A nanobody against V-type ATP synthase subunit F

The surface this nanobody covers is made of a strand, a helix and the acidic loop between them, on subunit F of a V-type ATP synthase from a Hydrogenedentes bacterium. All structures and binding outcomes here are computed predictions, and none comes from an experiment.

Target: MPNVIALTRGQTSLQLSLAGVFVEETQTVDEAEKRLGELLETREARVIIVQEEYRTEFSEWFVERVRRHKGLPLIVYCPAFEEEDSNVDAYLTAVLKPAIGYEIRLE

Starting nanobody: QVQLAESGGGLVQPGGSLRLSCSASGGTGSLVYMGWYRQAPGKQRELVASIVDLEIIITNYADSVKGRFTISRDNVEKRVYLEMNNLKPEDTAVYYCNAFFGPRQYWGQGTQVTVSS

This is the structural model for those sequences.
Amino acid sequence: MPNVIALTRGQTSLQLSLAGVFVEETQTVDEAEKRLGELLETREARVIIVQEEYRTEFSEWFVERVRRHKGLPLIVYCPAFEEEDSNVDAYLTAVLKPAIGYEIRLE
Amino acid sequence: QVQLAESGGGLVQPGGSLRLSCSASGGTGSLVYMGWYRQAPGKQRELVASIVDLEIIITNYADSVKGRFTISRDNVEKRVYLEMNNLKPEDTAVYYCNAFFGPRQYWGQGTQVTVSS
Repeated sequence: MPNVIALTRGQTSLQLSLAGVFVEETQTVDEAEKRLGELLETREARVIIVQEEYRTEFSEWFVERVRRHKGLPLIVYCPAFEEEDSNVDAYLTAVLKPAIGYEIRLE
Repeated sequence: QVQLAESGGGLVQPGGSLRLSCSASGGTGSLVYMGWYRQAPGKQRELVASIVDLEIIITNYADSVKGRFTISRDNVEKRVYLEMNNLKPEDTAVYYCNAFFGPRQYWGQGTQVTVSS
């Protein structure tokens, strides 16, 4: 089981794959909710990157479950990189890579 | 439009202290990253300290400032601080605020810090 797993789609999946992140591409919020729930139960991953749009689409019960989750895996929401003026490389370097590296080093 | 405003720079003697502040205004999306970079004349801009606020708070510091500088953030007011203690002449530089609102990066205009006798 990879230490870092992304549940994303589209351009976000492509950019994360190019940065070396293992992506389990999800096409729907239902797929993401089910898979995230499984990963939270098994706790084998250390960081789960989730498409930000799913956060607003998850059922209220599941949003609360995620909010109350303590410890590993850490859940990090990643914005869609579809806007023309997005600075994807800078975002990955400044925001995501330090967050992923920080968690790995903590354990 | 996003605007970043730095303040708190100035002239200080070696061993002294300064507190830099940067406020972010405007913008849409989550303010997930704020940081401080510095650039001395003839040198490349370098990271000084950063704070990432996703599900956890992660701070990073340049080795040259560890133990002397502290970065902190006010989530409510979208403001970041850099507390600089035991300042040395080699800390002399223009200090720039950097922030991400969602996937977009923004820079401040810079504030001068000078450490000299």

Numbering runs sequentially along each chain and follows no antibody scheme. Mutations are always in the binder. Each variant is built on, and compared with, the best design so far, called the template.

Q: How does the starting design respond to V32F in CDR1 together with F100K in CDR3?

A: Predicted affinity falls. In the template, V32 rests on the target's V95, and F100 covers the target helix at A90, Y91, A94 and V95. The variant cannot be placed reliably. A bulky ring may crowd the first site, or a charge may suit the nonpolar second site poorly.

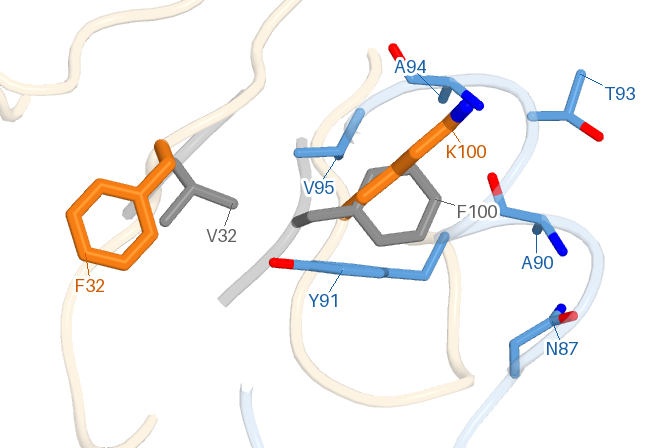
V32F and F100K laid onto the template's pose near target A90, Y91, A94 and V95, with old side chains gray, new ones orange and target residues blue. Each close-up shows one of several predicted models, with close polar atoms joined by dashes; only those that persist from model to model count as bonds in the text.

Q: What does Y33W, in CDR1, do on its own?

A: It is predicted to be damaging. Y33 lies against the target's A94 and V95, whereas tryptophan leaves the binding position uncertain. The larger ring may not fit beside the helix.

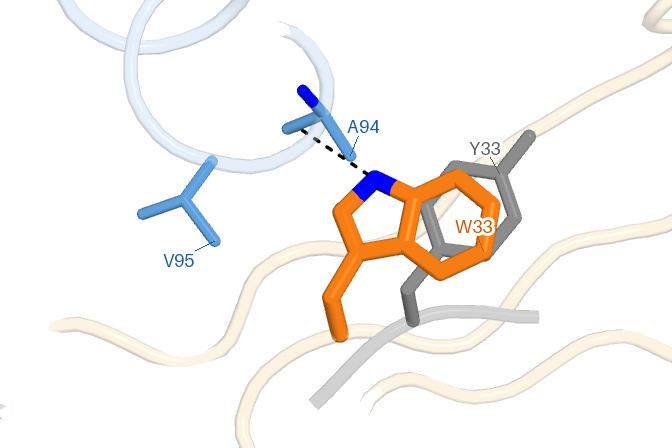
Y33W beside target A94 and V95.

Q: What about Y33E with L54M in CDR2?

A: This variant scores below the template and yields no dependable pose. Glutamate brings a charge to the position facing the target's A94 and V95, while flexible methionine replaces a leucine touching the target's V76. Either could be responsible.

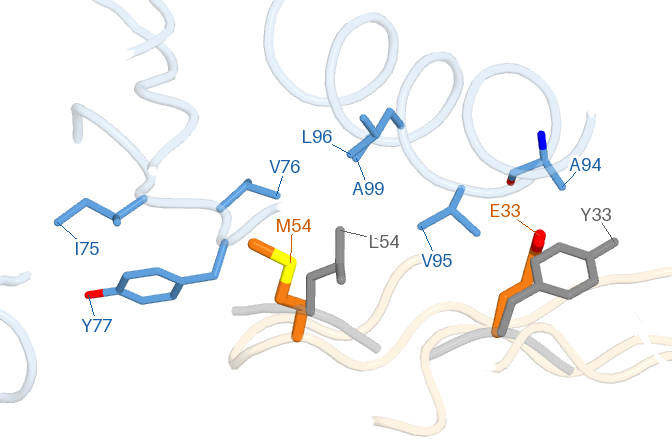
Y33E and L54M laid onto the template's pose near target V76, A94 and V95.

Q: How do I56V in CDR2 and F100I fare?

A: They are predicted to be tolerated, with about the same result, so the template stays. V56 keeps the target's Y102 but loses L74, and I100 keeps A90, Y91 and A94 but loses V95. Binder Y33 also leaves V95, while binder V52 and I58 gain the target's P98, and Q105 gains A90. These gains may offset the losses.

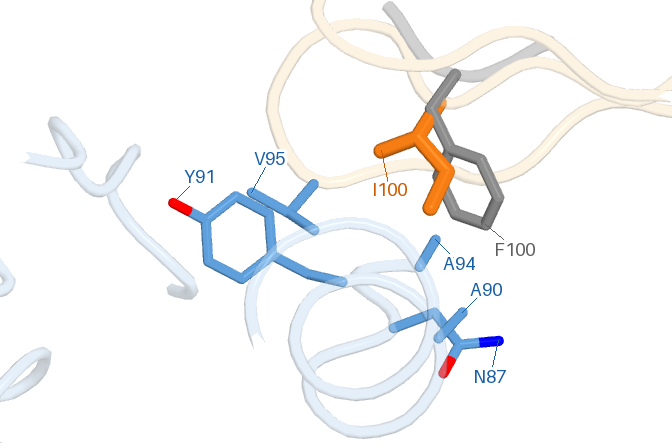
F100I among target A90, Y91, A94 and V95.

Q: What follows from I56M with R104P in CDR3?

A: The pair comes out behind in the prediction, without a trustworthy pose. In the template, I56 touches the target's L74 and Y102, and R104 forms salt bridges with its E83 and D85. Proline removes that charge pairing and constrains the backbone, a plausible cost, though methionine may contribute too.

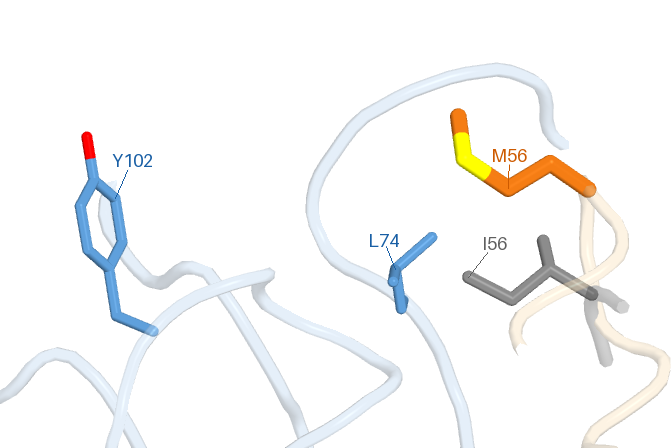
I56M near target L74 and Y102.

Q: Does E55G, in CDR2, change anything?

A: Predicted affinity is essentially level, and the template stays. The glutamate only grazes the target's R55, I75 and Y77, and glycine makes no lasting contact, so there seems little to lose. Elsewhere the binder gains contact with the target's P98, touches A99 through L54 instead of I58, and loses individual contacts with V95 and S86.

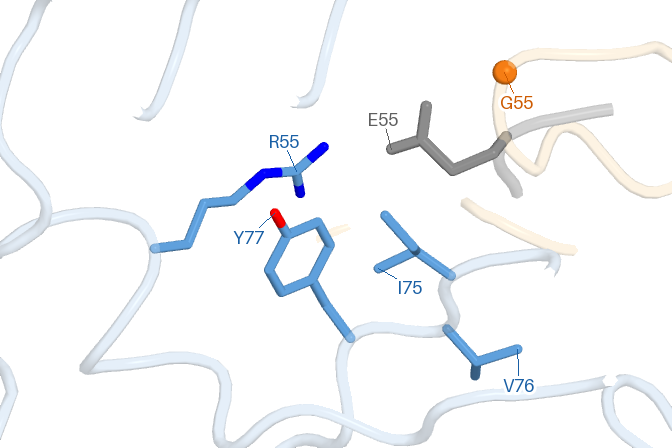
E55G near target R55, I75 and Y77.

Q: What happens with V32Y and, in CDR3, G102M?

A: The variant scores below the template. V32 meets the target's V95, and G102 lies just within reach of its P79 and Y91. With both enlarged, no pose is well supported. Crowding is a possible cause at either site.

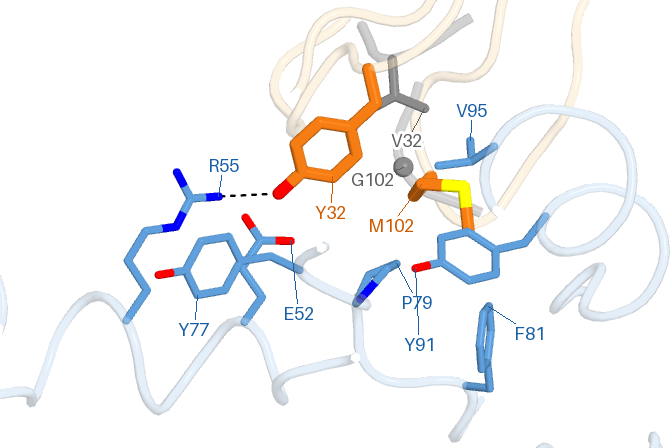
V32Y and G102M near target P79, Y91 and V95.

Q: And Y33L combined with P103W in CDR3?

A: Predicted affinity rises sharply, and this becomes the template. L33 keeps the tyrosine's contacts with the target's A94 and V95. Where proline touched the target's P79, F81 and S86, tryptophan reaches Q15, L16, C78, P79, F81, V88 and Y91. It retains the backbone hydrogen bond with N87 and adds a hydrogen bond to the backbone of P79. Binder S30 also gains a hydrogen bond to the target's E52.

A large ring with a hydrogen bond donor appears well suited to this mostly nonpolar pocket. Still, the mutations arrive together, so neither can be given the credit alone.

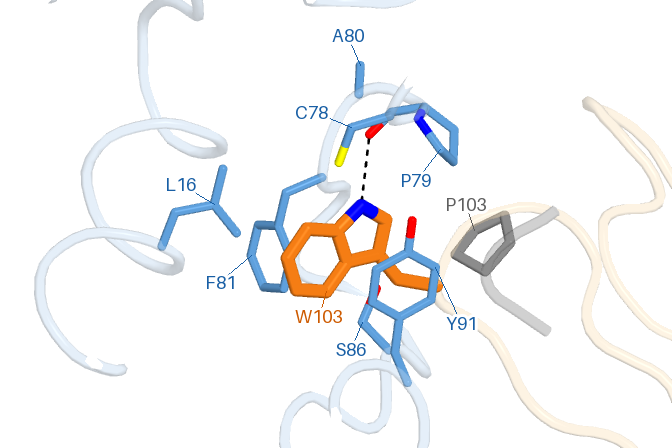
P103W among target L16, C78, P79, F81 and Y91.

Q: On this template, what do V52I and I58V in CDR2 do?

A: They are predicted to be advantageous, and both carry forward. V52 touches the target's V95, while I52 extends to P98 and A99 as well. I58 only brushes those two residues, whereas V58 sits against A99. Growing one side chain and trimming the other may improve their joint fit to the helix.

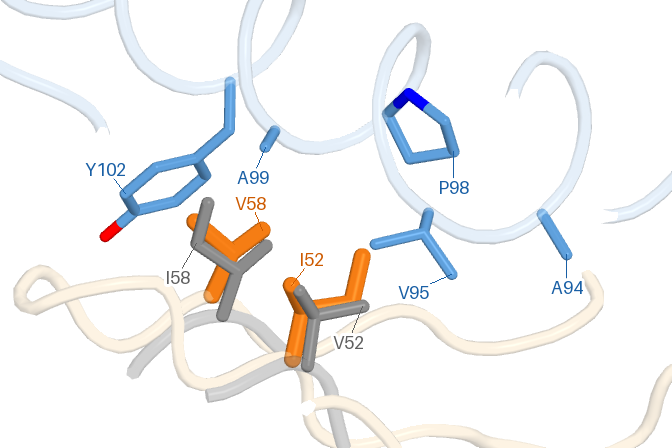
V52I and I58V beside target V95, P98 and A99.

Q: What is the effect of Q105N in CDR3?

A: Predicted affinity falls steeply, and the pose becomes uncertain. Q105 has only marginal contact with the target's N87 and A90, and asparagine is the same amide on a shorter stem. These contacts do not explain so large a loss.

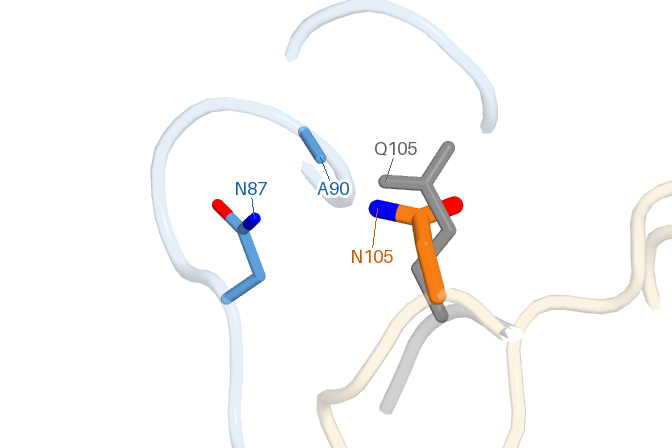
Q105N laid onto the template's pose near target N87 and A90.

Q: How does E55G behave on the current template?

A: It comes out ahead in the prediction and is carried forward. Here binder E55 forms a salt bridge with the target's R55 and leans on Y77, while glycine scarcely reaches either. Lost contacts do not account for a gain, but glycine may let CDR2 adopt a more favorable backbone shape. The same mutation was neutral earlier, so its value depends on the rest of the design.

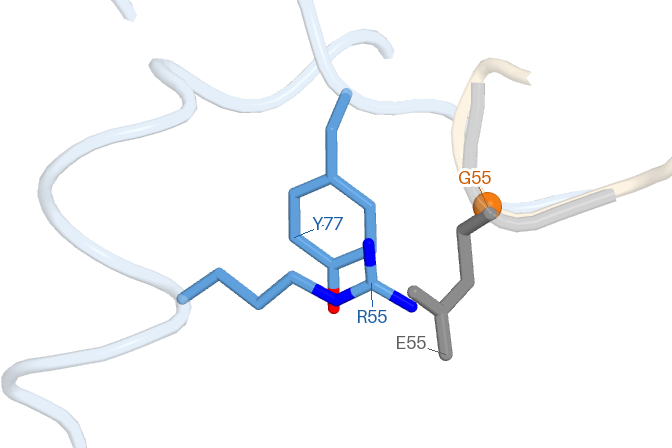
E55G beside target R55 and Y77.

Q: What if G55A adds a methyl group there?

A: The variant scores far below the template. Glycine's faint contacts with the target's R55 and Y77 give way to a faint one with I75. That small shift explains little, although the result fits the idea that glycine's backbone freedom matters.

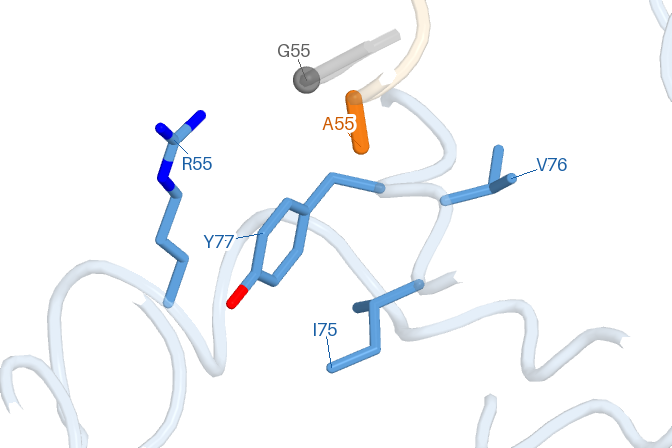
G55A near target R55, I75 and Y77.

Q: How do V32L and F100V fare together?

A: They are predicted to be severely damaging, with no credible pose. In the template, V32 touches the target's P79 and V95, and F100 spans A90, Y91, A94 and V95. Leucine may fit poorly, or valine may cover too little helix. Isoleucine was tolerated at 100 in an earlier pair, so losing the ring need not be the cause.

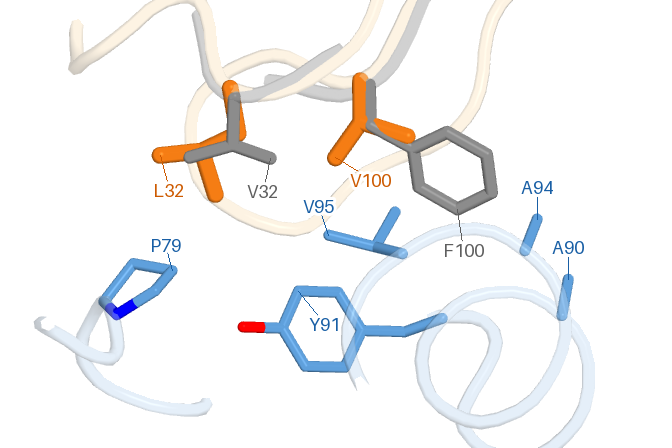
V32L and F100V laid onto the template's pose near target P79, Y91, A94 and V95.

Q: What does G102M do by itself?

A: Predicted affinity falls a long way. G102 makes only light contact with the target's P79 and Y91, yet methionine leaves the complex poorly defined. This position, directly before binder W103, may lack room for a long side chain or need glycine's flexibility.

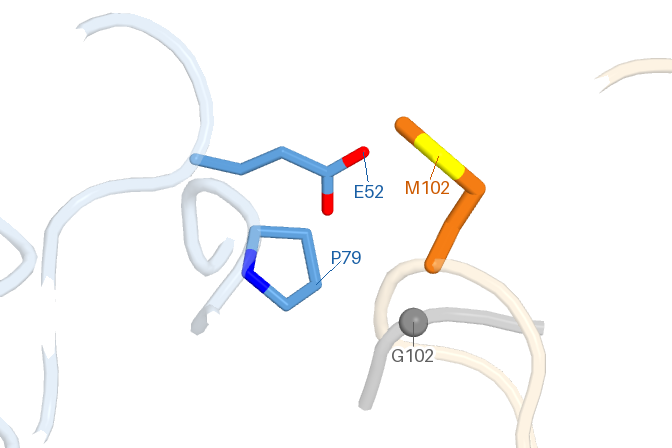
G102M near target E52 and P79.

Q: What comes of V32I with W103V?

A: The pair comes out far behind in the prediction. I32 loses the target's P79 and only skims Y91 and V95. V103 touches F81, D85 and Y91 but gives up tryptophan's hydrogen bonds and its reach to Q15, L16, C78 and V88. Binder R104 also loses its salt bridge with the target's E82 and its contact with D85. An underfilled pocket is a likely cause, though I32 may share the blame.

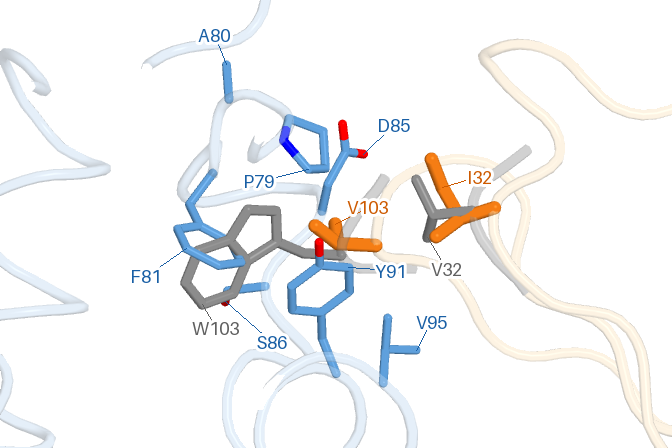
V32I and W103V near target P79, F81, D85, Y91 and V95.

Q: And W103V paired with I56Q?

A: This variant scores far below the template, and its pose shifts. Q56 leaves the target's nonpolar L74 and V76 for K70 and a hydrogen bond to the backbone of G71. V103 touches P79, F81, S86 and Y91 without tryptophan's hydrogen bonds. Binder L54 loses its backbone bond with the target's Y77, and a new salt bridge from binder R104 to D85 does not make up the difference. Both W103V variants do badly, which suggests that tryptophan matters, although neither isolates it.

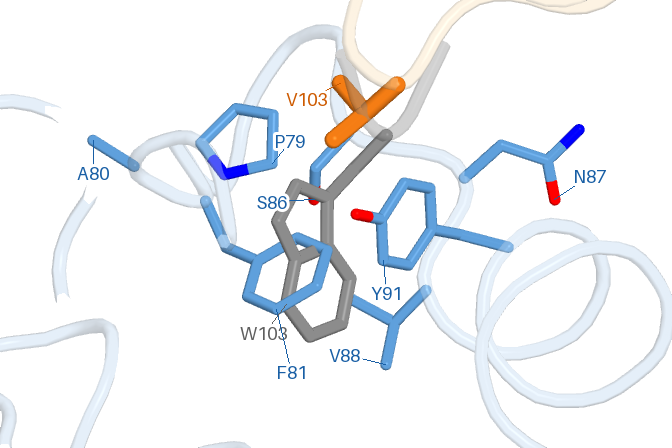
W103V near target P79, F81, S86 and Y91.

Q: What does G55L do?

A: It is predicted to be very damaging. Leucine makes contacts that glycine lacks, settling against the target's V66, I75 and Y77. However, binder L54 loses its backbone bond with Y77 and its contact with V95, and binder I56 loses V76. The new side chain seems to gain its contacts by displacing its neighbors.

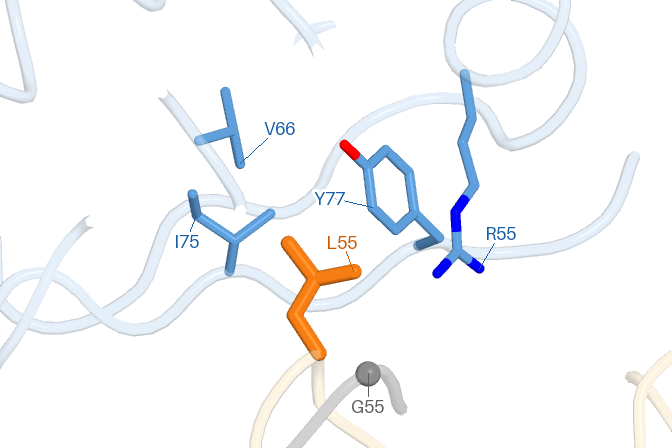
G55L among target V66, I75 and Y77.

Q: What is the result of I52L with F100G?

A: Predicted affinity falls heavily, and no pose can be assigned with confidence. I52 meets the target's V95, P98 and A99, and leucine moves its branch point. Glycine removes the whole side chain covering A90, Y91, A94 and V95. That looks like the greater loss, but the pair cannot be separated.

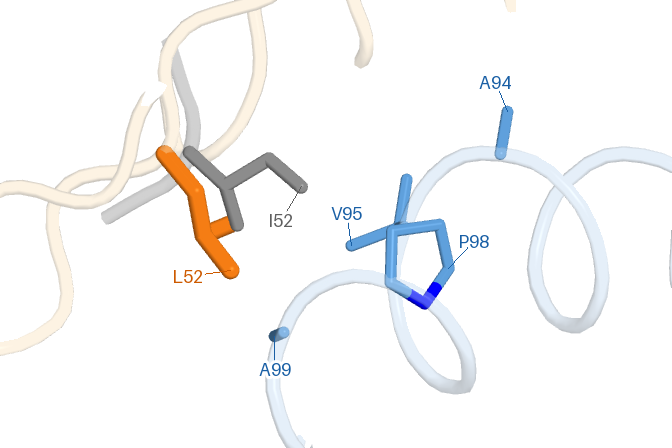
I52L laid onto the template's pose near target V95, P98 and A99.

The best design overall carries Y33L, V52I, E55G, I58V and P103W. It scores far above the start, with a confidently predicted interface.

Final nanobody: QVQLAESGGGLVQPGGSLRLSCSASGGTGSLVLMGWYRQAPGKQRELVASIIDLGIIVTNYADSVKGRFTISRDNVEKRVYLEMNNLKPEDTAVYYCNAFFGWRQYWGQGTQVTVSS

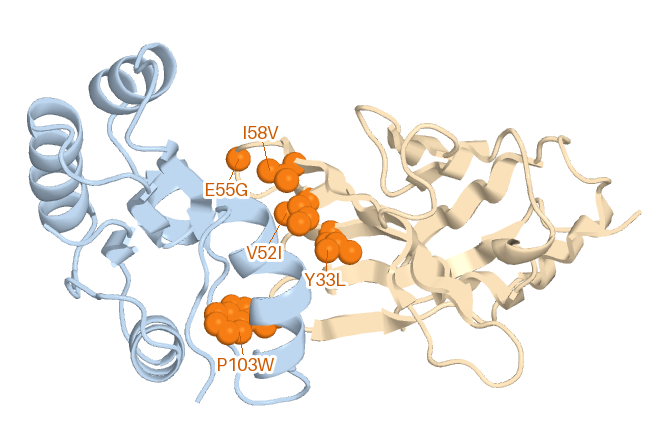
The final complex, with the target pale blue, the binder pale orange and side chains that differ from the start as orange spheres.

For this target, the predictions favor nonpolar cover of the helix from A90 to A99, supplied by binder V32, L33, I52, V58 and F100. They favor tryptophan at binder 103, filling the pocket around the target's L16, P79, F81 and Y91 and hydrogen bonding to the loop backbone. Along the strand, binder L54 and I56 provide aliphatic contact with the target's V76 and L74, and L54 bonds to the backbone of Y77. At the edges, binder R104 pairs with the acidic loop and S30 hydrogen bonds to the target's E52.

The predictions also favor glycine at binder 55 and 102 and glutamine at 105, although these hardly touch the target. They argue against Y33W, G55A, G55L, G102M and Q105N, each damaging alone. On the weaker evidence of paired mutations, they discourage enlarging 32, placing charge at 33 or 100, making 56 polar, removing the side chain at 100, shrinking 103 and putting proline at 104.